The site on this phosphate transport regulator posed a mixed chemical problem: a largely helical surface with hydrophobic side chains lying among charges of both signs. A binder had to cover the greasy parts without burying a charge that lacked a partner. All structures here were modeled, and every effect on binding is a prediction, not a measurement.

Target sequence: MKLFSKDETFFDHFRGLAVHISEAATLLRTLFENPANAAQISVQIKKVETDGDAIVHLINQRIDTSFVTPLDREDIHMLAKRLDNVIDLINGASRRVVMFRVTAPRDGGVQMADVLVRAGKEILQAVGNISKRQRMMEHGRAVKMLEEEGDVLYAQAVGALFEKDEPAIEVLKWKEIFDALEEAIDECEDVSNTLESIALKNS

Starting 73-residue minibinder: DIVVLVYNLSEEVLPPILEPLKDIDVIDVDVYVNDDGNEYIFIRVTPGILLLIIIEDDGNITLYVIIDEDDDD

The two are predicted to dock like this:
């Protein structure tokens, strides 16, 4: 018979959310590599988002039924919300590509989605090492460096939209899409900050 | 669903159209100038409403209103 402590259960759920971030980000990169297939890929991203919502529900149920939790209940809620927000924002970027009927790729979209893939991998590692502060902070720093890379890519991508031969409607569409991508990358940094706060409080 | 409304305006018409925004705290304003000198003003009114105002050197003004009537209740 195997008995999981309540501490392990919450952390298993956090890892599950981090896995879903990686899945959603990988799908998003594929979507930006071939936006002509965006409608099909967006359905898959929505399913990942729905599966993430289910994990958040399990976390909330466990908070409600647990007399003692391994972390402050507010910290558990905040981390779950931050992880889920990343998936939500990835889905939002995907939806914009579909709704604007974008069919041709842009390097900025692919590059920023790739940052999300790499950030998702570092988040998974950070979550998996939440009890090992030095290891967690190493991965948290990697996420922050990726956010800085995302900032540079965002500025380059947006700047390119204002070269003089771009139709106004294309500028509008892609500004919205790049903003959505940058917001998702930003949320990855917020996940890292939340993890660091939790790790320092519980060392 | 996304609704995109496009208006070609004069300088005289633009201020009355924007008047309702005076009493609203918008989320964000971004301003860019392209290589032709045309000014692009992005105004995020709410998460679901974006305005783009393009002001050309010749005085032509185009207003885009983007409404994401979204979505999942």
């Amino acid at each position: 018979m195997k008995l999981f402590s309540k501490d392990e259960t919450f952390f298993d759920h956090f890892r599950g959310l981090a896995v879903h971030i990686s899945e959603a980000a990988t799908l998003l990169r594929t979507l930006f590599e071939n936006p002509a297939n965006a409608a099909q890929i967006s359905v898959q991203i929505k399913k990942v988002e729905t599966d993430g919502d289910a994990i958040v529900h399990l976390i909330n149920q466990r908070i409600d039924t647990s007399f003692v939790t391994p972390l402050d209940r507010e910290d558990i809620h905040m981390l779950a919300k931050r992880l889920d927000n990343v998936i939500d924002l990835i889905n939002g970027a995907s939806r914009r590509v579909v709704m604007f009927r974008v069919t041709a790729p842009r390097d900025g979209g692919v590059q920023m989605a790739d940052v999300l893939v790499r950030a998702g991998k570092e988040i998974l590692q950070a979550v998996g090492n939440i009890s090992k502060r030095q290891r967690m902070m190493e991965h948290g720093r990697a996420v922050k460096m990726l956010e800085e890379e995302g900032d540079v890519l965002y500025a380059q991508a947006v700047g390119a939209l204002f070269e003089k031969d771009e139709p106004a409607i294309e500028v509008l569409k892609w500004k919205e899409i790049f903003d959505a991508l940058e917001e998702a990358i930003d949320e990855c940094e917020d996940v890292s900050n939340t993890l660091e706060s939790i790790a320092l409080k519980n060392s | 669903d996304i609704v995109v409304l496009v208006y070609n305006l004069s300088e005289e018409v633009l201020p009355p159209i924007l008047e309702p925004l005076k009493d609203i705290d918008v989320i964000d304003v971004d301003v860019y100038v392209n290589d032709d000198g045309n000014e692009y003003i992005f105004i995020r009114v709410t998460p679901g409403i974006l305005l783009l105002i393009i002001i050309e050197d010749d005085g032509n003004i185009t207003l885009y209103v983007i409404i994401d009537e979204d979505d999942d209740d």

The binder laid its strands across the target's Phe162 and Leu172, while its acidic tail reached the target's Arg95. Each trial mutated the parent, meaning the best binder so far.

## Trial 1: Strand 1

Val4Ile lengthened a side chain that had no consistent contact with the target. Predicted affinity rose, and the variant became the parent. Ile4 reached the target's Phe100 and Ile169, so the extra carbon probably buried more hydrophobic surface while keeping the branched shape that suits a strand.

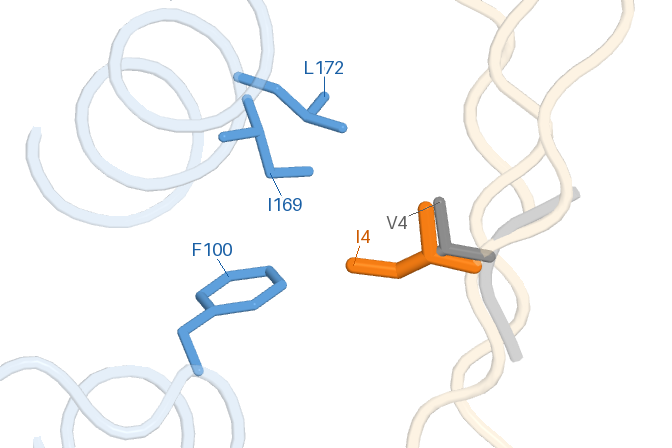
Val4Ile, with the old side chain gray, the new one orange, and the target's Phe100, Ile169 and Leu172 blue. Each close-up shows one of several predicted models, with close polar atoms joined by dashes; a bond that most other predictions lack is treated as absent in the text.

## Trial 2: Strand 2

Val33Thr put a hydroxyl on a residue that only grazed the target's Phe162. The modeled hold on the target was weaker, and the parent stayed. Thr33 grazed the same ring, so the contacts offered no explanation.

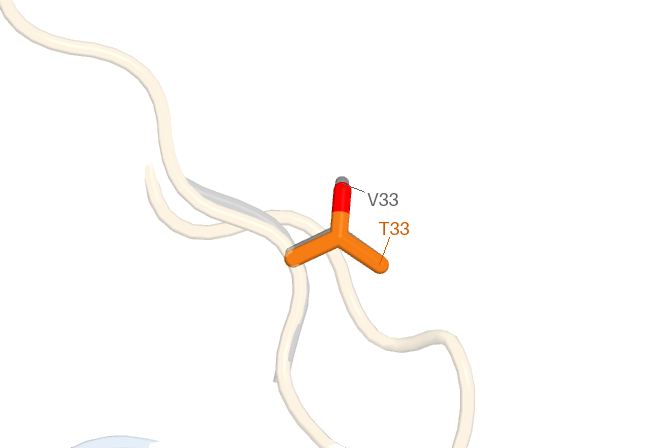
Val33Thr, with no target residue close enough to draw.

## Trial 3: Strand 5 and the tail

Ile66Leu changed a residue resting on the target's Leu172. It came with two tail mutations: Glu69Val, clear of the target, and Asp71Ala, which in this parent only brushed the target's Arg95. The predicted consequence was preserved binding, and none was kept.

Leu66 additionally reached the target's Phe100 and Glu176, but the binder's Asp35 lost its backbone hydrogen bond to the target's Phe162. Gains and losses may have canceled.

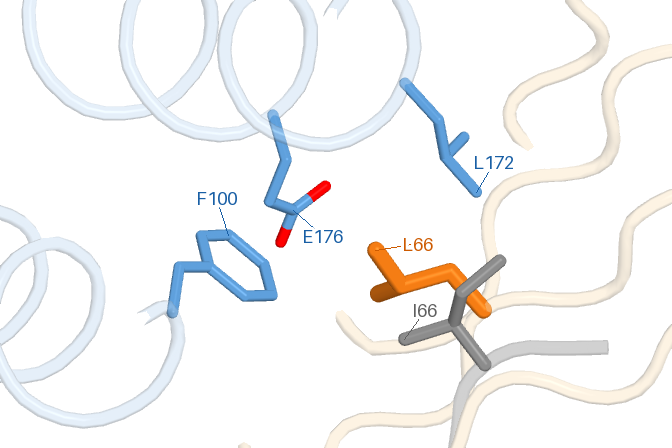
Ile66Leu with the target's Phe100, Leu172 and Glu176.

## Trial 4: The helix

Pro15Glu altered a helix position away from the interface. In silico, affinity was on par with the parent, which was retained. Glu15 also made no lasting target contact.

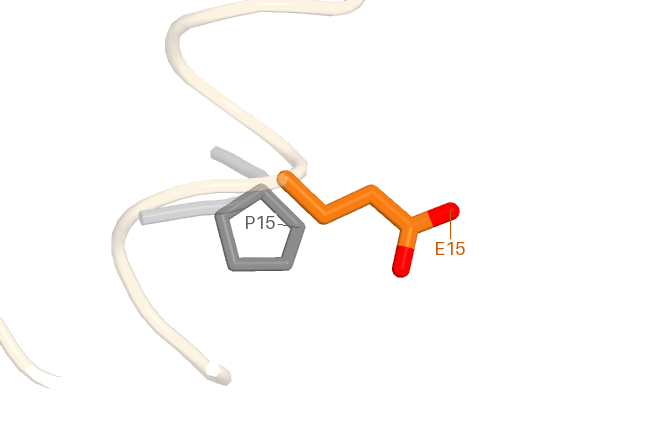
Pro15Glu, with no target residue within drawing range.

## Trial 5: Strand 3

Phe42Ile replaced a ring lying against the target's Phe162 and Lys175, while Arg44Ser removed a salt bridge to the target's Glu176. Predicted binding appeared greatly diminished, and the pair was dropped. No reliable binding arrangement emerged. Losing aromatic packing and a charge pair together was a plausible cause, though their shares could not be separated.

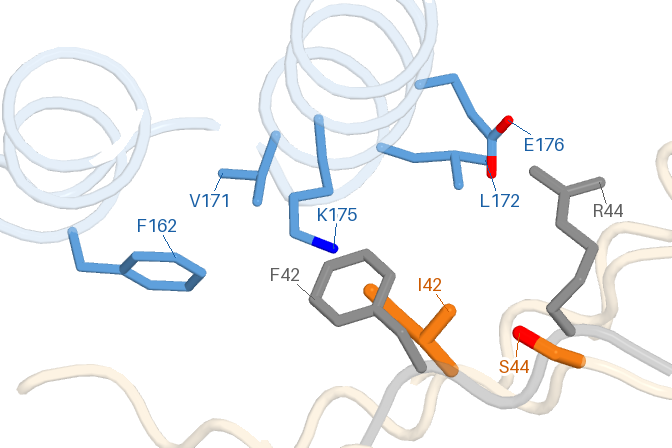
Phe42Ile and Arg44Ser with the target's Phe162, Leu172, Lys175 and Glu176.

## Trial 6: The N-terminus

Asp1Met replaced an acid that skimmed the target's Arg95 and Met99. The model indicated a weaker interface, so the parent stood. Met1 did settle against the target's Met99, but perhaps that exposed contact was worth less than a negative charge near the arginine.

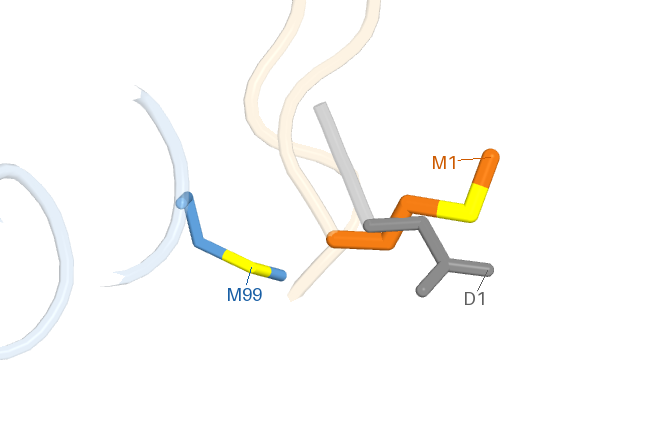
Asp1Met beside the target's Met99.

## Trial 7: Strands 2 and 5 and a loop

Val29Arg changed a residue outside the interface. Asp35Lys changed a loop residue that touched the target's Glu163 and made a backbone hydrogen bond with its Phe162. Ile66Leu again changed a contact with the target's Leu172. Predicted affinity rose, and all three entered the parent.

Arg29 stayed clear of the target, and Lys35 only skimmed the old partners. Leu66 again extended to the target's Phe100 and Glu176, while the binder's Arg44 added a salt bridge to the target's Asp179. Those gains had also accompanied trial 3's level result, so added positive charge near an acidic surface may have helped, although no mutation was isolated.

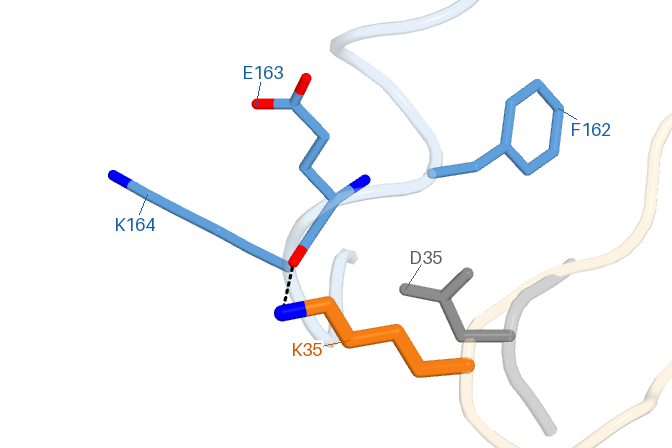
Asp35Lys with the target's Phe162, Glu163 and Lys164.

## Trial 8: The helix and a loop

Leu14Ala shortened a helix residue with no target contact, and Asp36Ser replaced an acid sitting near the like charge of the target's Asp165. The computed hold on the target was stronger, and both were carried forward.

Ser36 hydrogen-bonded to the target's Asp165 through side chain and backbone, joined by the binder's Asn34 and the backbone of Lys35. Exchanging repulsion for hydrogen bonds was the likely benefit, though Ala14, still out of contact, could have contributed indirectly.

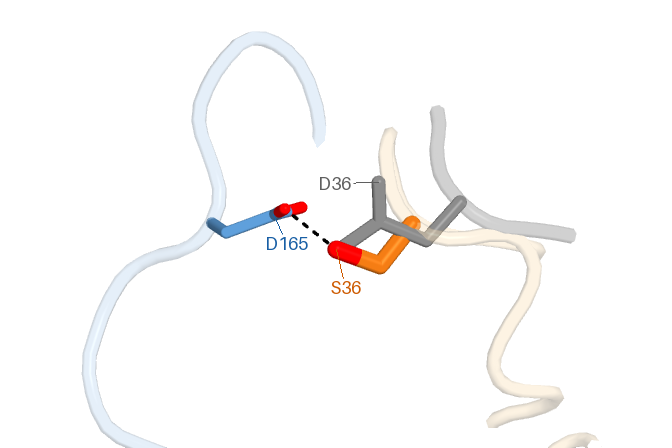
Asp36Ser beside the target's Asp165.

## Trial 9: Strands 1 to 3

Ile4Ala trimmed a contact with the target's Ile169 and Leu172, Tyr32Ala removed a ring from its Val158 and Phe162, and Arg44Glu reversed the charge paired with its Glu176 and Asp179. The predicted consequence was severely weakened binding, and the variant was discarded. The model could not place it with confidence, probably because two hydrophobic contacts shrank while an acid came to face acids.

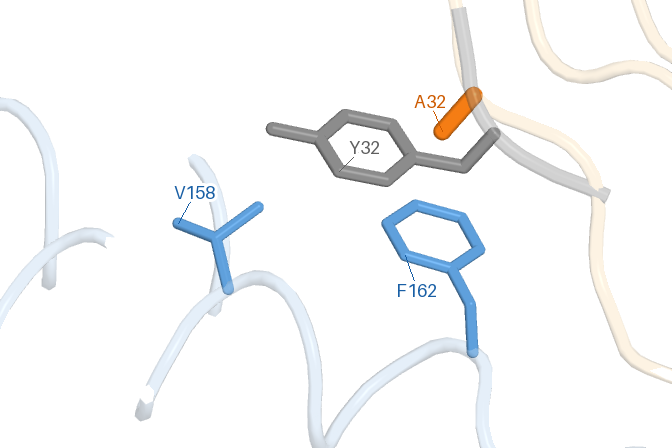
Tyr32Ala with the target's Val158 and Phe162.

## Trial 10: Along strand 3

Tyr40Ile replaced a ring covering the target's Phe162, Ala168 and Val171. Phe42Asp replaced the ring against its Phe162 and Lys175, and Arg44Met removed the charge facing its Glu176 and Asp179. In silico, affinity declined steeply, leaving the parent in place. No dependable complex formed. The strand had lost both rings and its positive charge, and burying aspartate beside a phenylalanine would likely be costly.

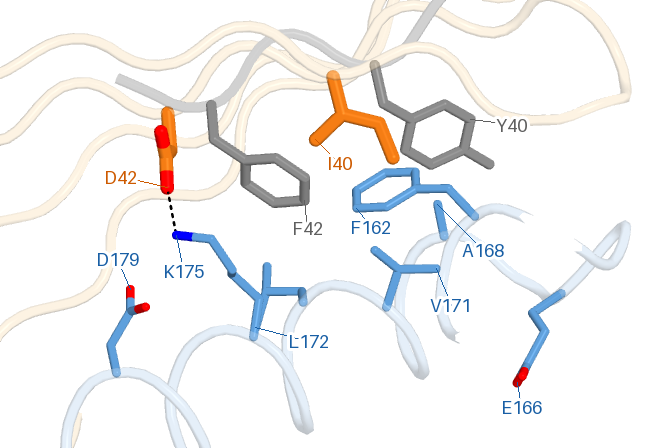
Tyr40Ile and Phe42Asp with the target's Phe162, Ala168, Val171 and Lys175.

## Trial 11: Strands 2 and 3 and the tail

Asp30Tyr and Asp70Glu changed residues in glancing contact with the target's Lys175 and Arg95, respectively, while Phe42Gln put an amide in place of the ring against its Phe162 and Lys175. Modeled binding appeared greatly diminished, and none was kept. The binder's position was again uncertain. Loss of the binder's Phe42, shared with trials 5 and 10, was the leading suspect, though never tested alone.

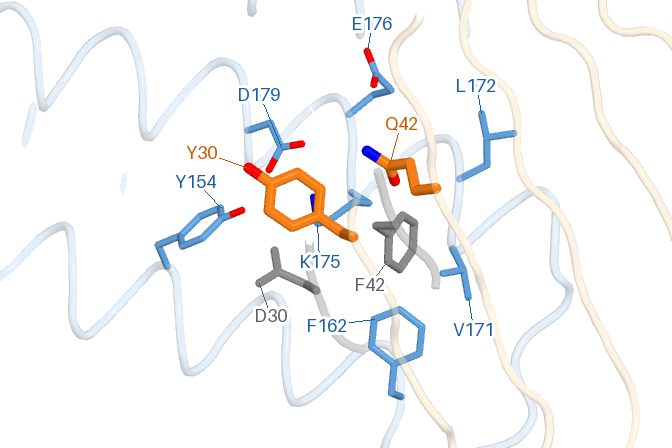
Phe42Gln and Asp30Tyr with the target's Phe162, Lys175 and Asp179.

## Trial 12: The C-terminus

Asp73Asn neutralized a side chain that just reached the target's Asp88. The model suggested about the same interface strength, and the parent remained. Asn73 had no steady partner, so any repulsion relieved was probably minor.

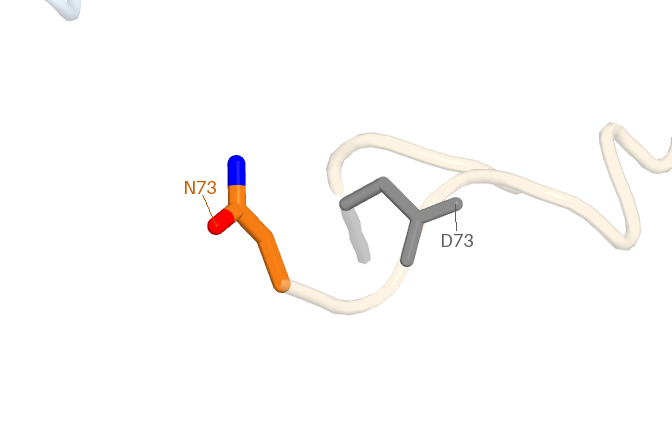
Asp73Asn, with the old binder laid onto the new pose and no target residue near enough to show.

## Trial 13: Strand 4 and two loop-side positions

Lys35Glu reversed the charge of a residue whose backbone bonded to the target's Asp165. Leu50Met changed a contact with the target's Leu172, and Asp68Glu lengthened the acid paired with its Arg95 and Arg96. Predicted affinity fell, and the set was dropped.

Glu35 lost the hydrogen bond, and Met50 shifted to the target's Lys175 and Glu176. Glu68 kept its salt bridges, but the binder's Asp71 lost its own to the target's Arg96. Any of these losses could have contributed.

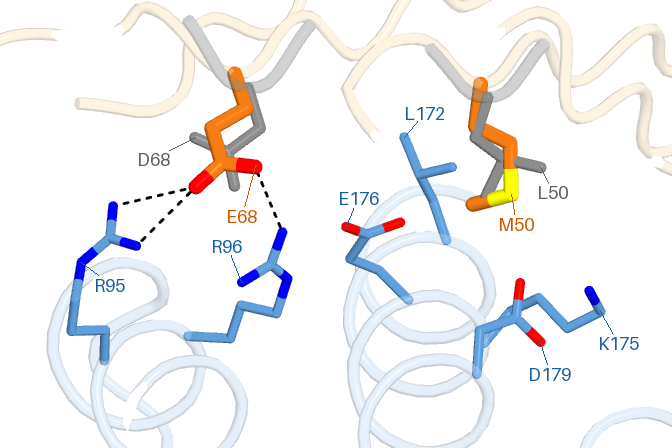
Leu50Met and Asp68Glu with the target's Arg95, Arg96, Leu172, Lys175 and Glu176.

## Trial 14: Two tyrosines

Tyr32Glu placed a charge where a ring had met the target's Val158 and Phe162. Tyr64Arg did likewise opposite its Ala168, Ile169 and Leu172. The predicted hold was far weaker, and the parent stayed. The binder docked differently, with Glu32 against the target's Leu58 and Arg64 paired with its Glu23. The original hydrophobic patch probably could not accommodate the charges.

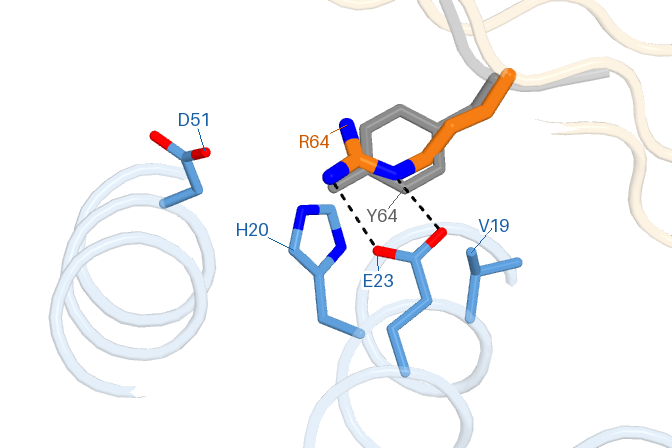
Tyr64Arg, with the old binder laid onto the new pose, near the target's Val19, His20, Glu23 and Asp51.

## Trial 15: Strands 1 and 2 and the tail

Ile2Leu reshaped a contact with the target's Met99 and Phe100, while Asp30His and Asp70Met removed acids loosely touching its Lys175 and Arg95, respectively. The computed consequence was weakened binding, and none was retained.

Leu2 kept the same partners, His30 had none, and Met70 lay against the target's Arg95. The binder's Lys35 and Asp71 lost their bonds to the target's Asp165 and Arg96. Removing acids near basic residues may have outweighed the added packing.

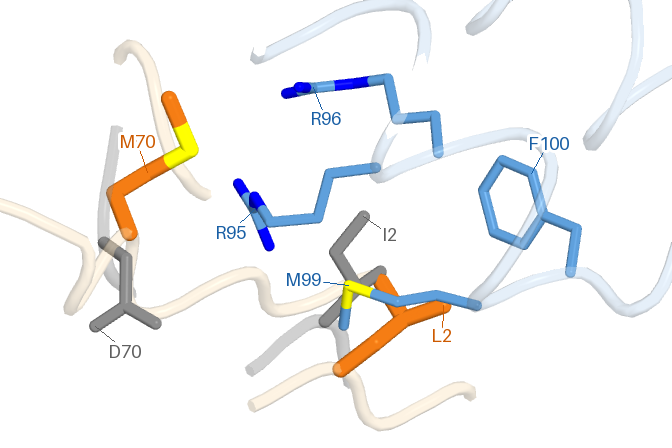
Ile2Leu and Asp70Met with the target's Arg95, Arg96, Met99 and Phe100.

## Trial 16: Three packing positions

Tyr32Met replaced the ring on the target's Val158 and Phe162, and Tyr40Phe removed a hydroxyl from the ring over its Phe162, Ala168 and Val171. Leu66Ile reverted the residue touching its Phe100, Leu172 and Glu176. In silico, affinity declined sharply, and the variant was set aside.

Phe40 kept its partners, but Met32 no longer reached the target's Val158, nor Ile66 its Phe100. Staying hydrophobic was evidently not enough, which suggested that shape mattered too.

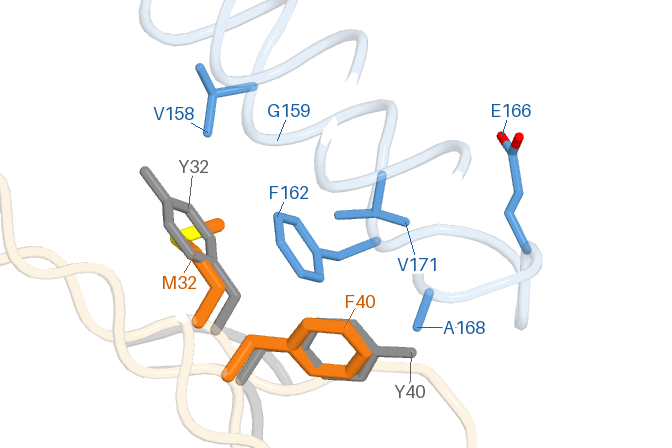
Tyr40Phe and Tyr32Met with the target's Val158, Phe162, Ala168 and Val171.

## Trial 17: Position 44

Arg44Asp reversed the charge bridging the target's Glu176 and Asp179. Predicted binding appeared diminished, and the parent was kept. Asp44 found no partner, and the binder's loop lost its backbone bonds to the target's Asp165. This single mutation supported a role for the salt bridges, while its milder effect suggested that the other mutations had mattered in trials 5, 9 and 10.

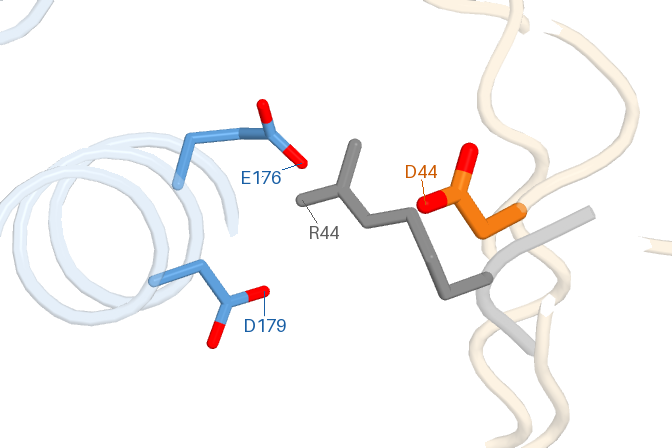
Arg44Asp with the target's Glu176 and Asp179.

## What the target wants

The best design came from trial 8 and carried Val4Ile, Leu14Ala, Val29Arg, Asp35Lys, Asp36Ser and Ile66Leu. It had a confidently modeled interface and was predicted to bind far better than the starting design.

Final sequence: DIVILVYNLSEEVAPPILEPLKDIDVIDRDVYVNKSGNEYIFIRVTPGILLLIIIEDDGNITLYVLIDEDDDD

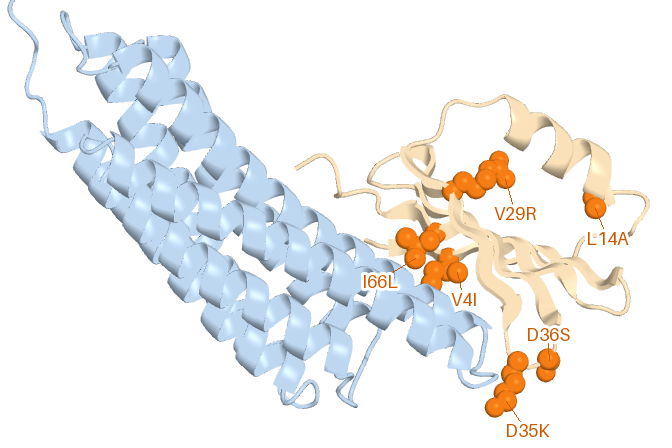
The whole final complex, with the target pale blue, the binder pale orange, and side chains that differ from the start as orange spheres.

The predictions favored a well-fitted hydrophobic center. Aromatic rings at binder positions 32, 40 and 42 surrounded the target's Phe162. The binder's Ile2, Ile4, Leu50, Leu52, Tyr64 and Leu66 covered the patch formed by the target's Met99, Phe100, Ile169 and Leu172.

Around that center, the models favored complementary polar groups: arginine at binder position 44 for the target's Glu176 and Asp179, hydrogen-bond donors at binder positions 34 to 36 for its Asp165, and acids at binder positions 68 and 71 for its Arg95 and Arg96. They argued against shrinking or charging the central rings, and against acids at binder positions 35, 36 and 44. Since most mutations came in groups, the evidence for this overall pattern was firmer than for any one residue.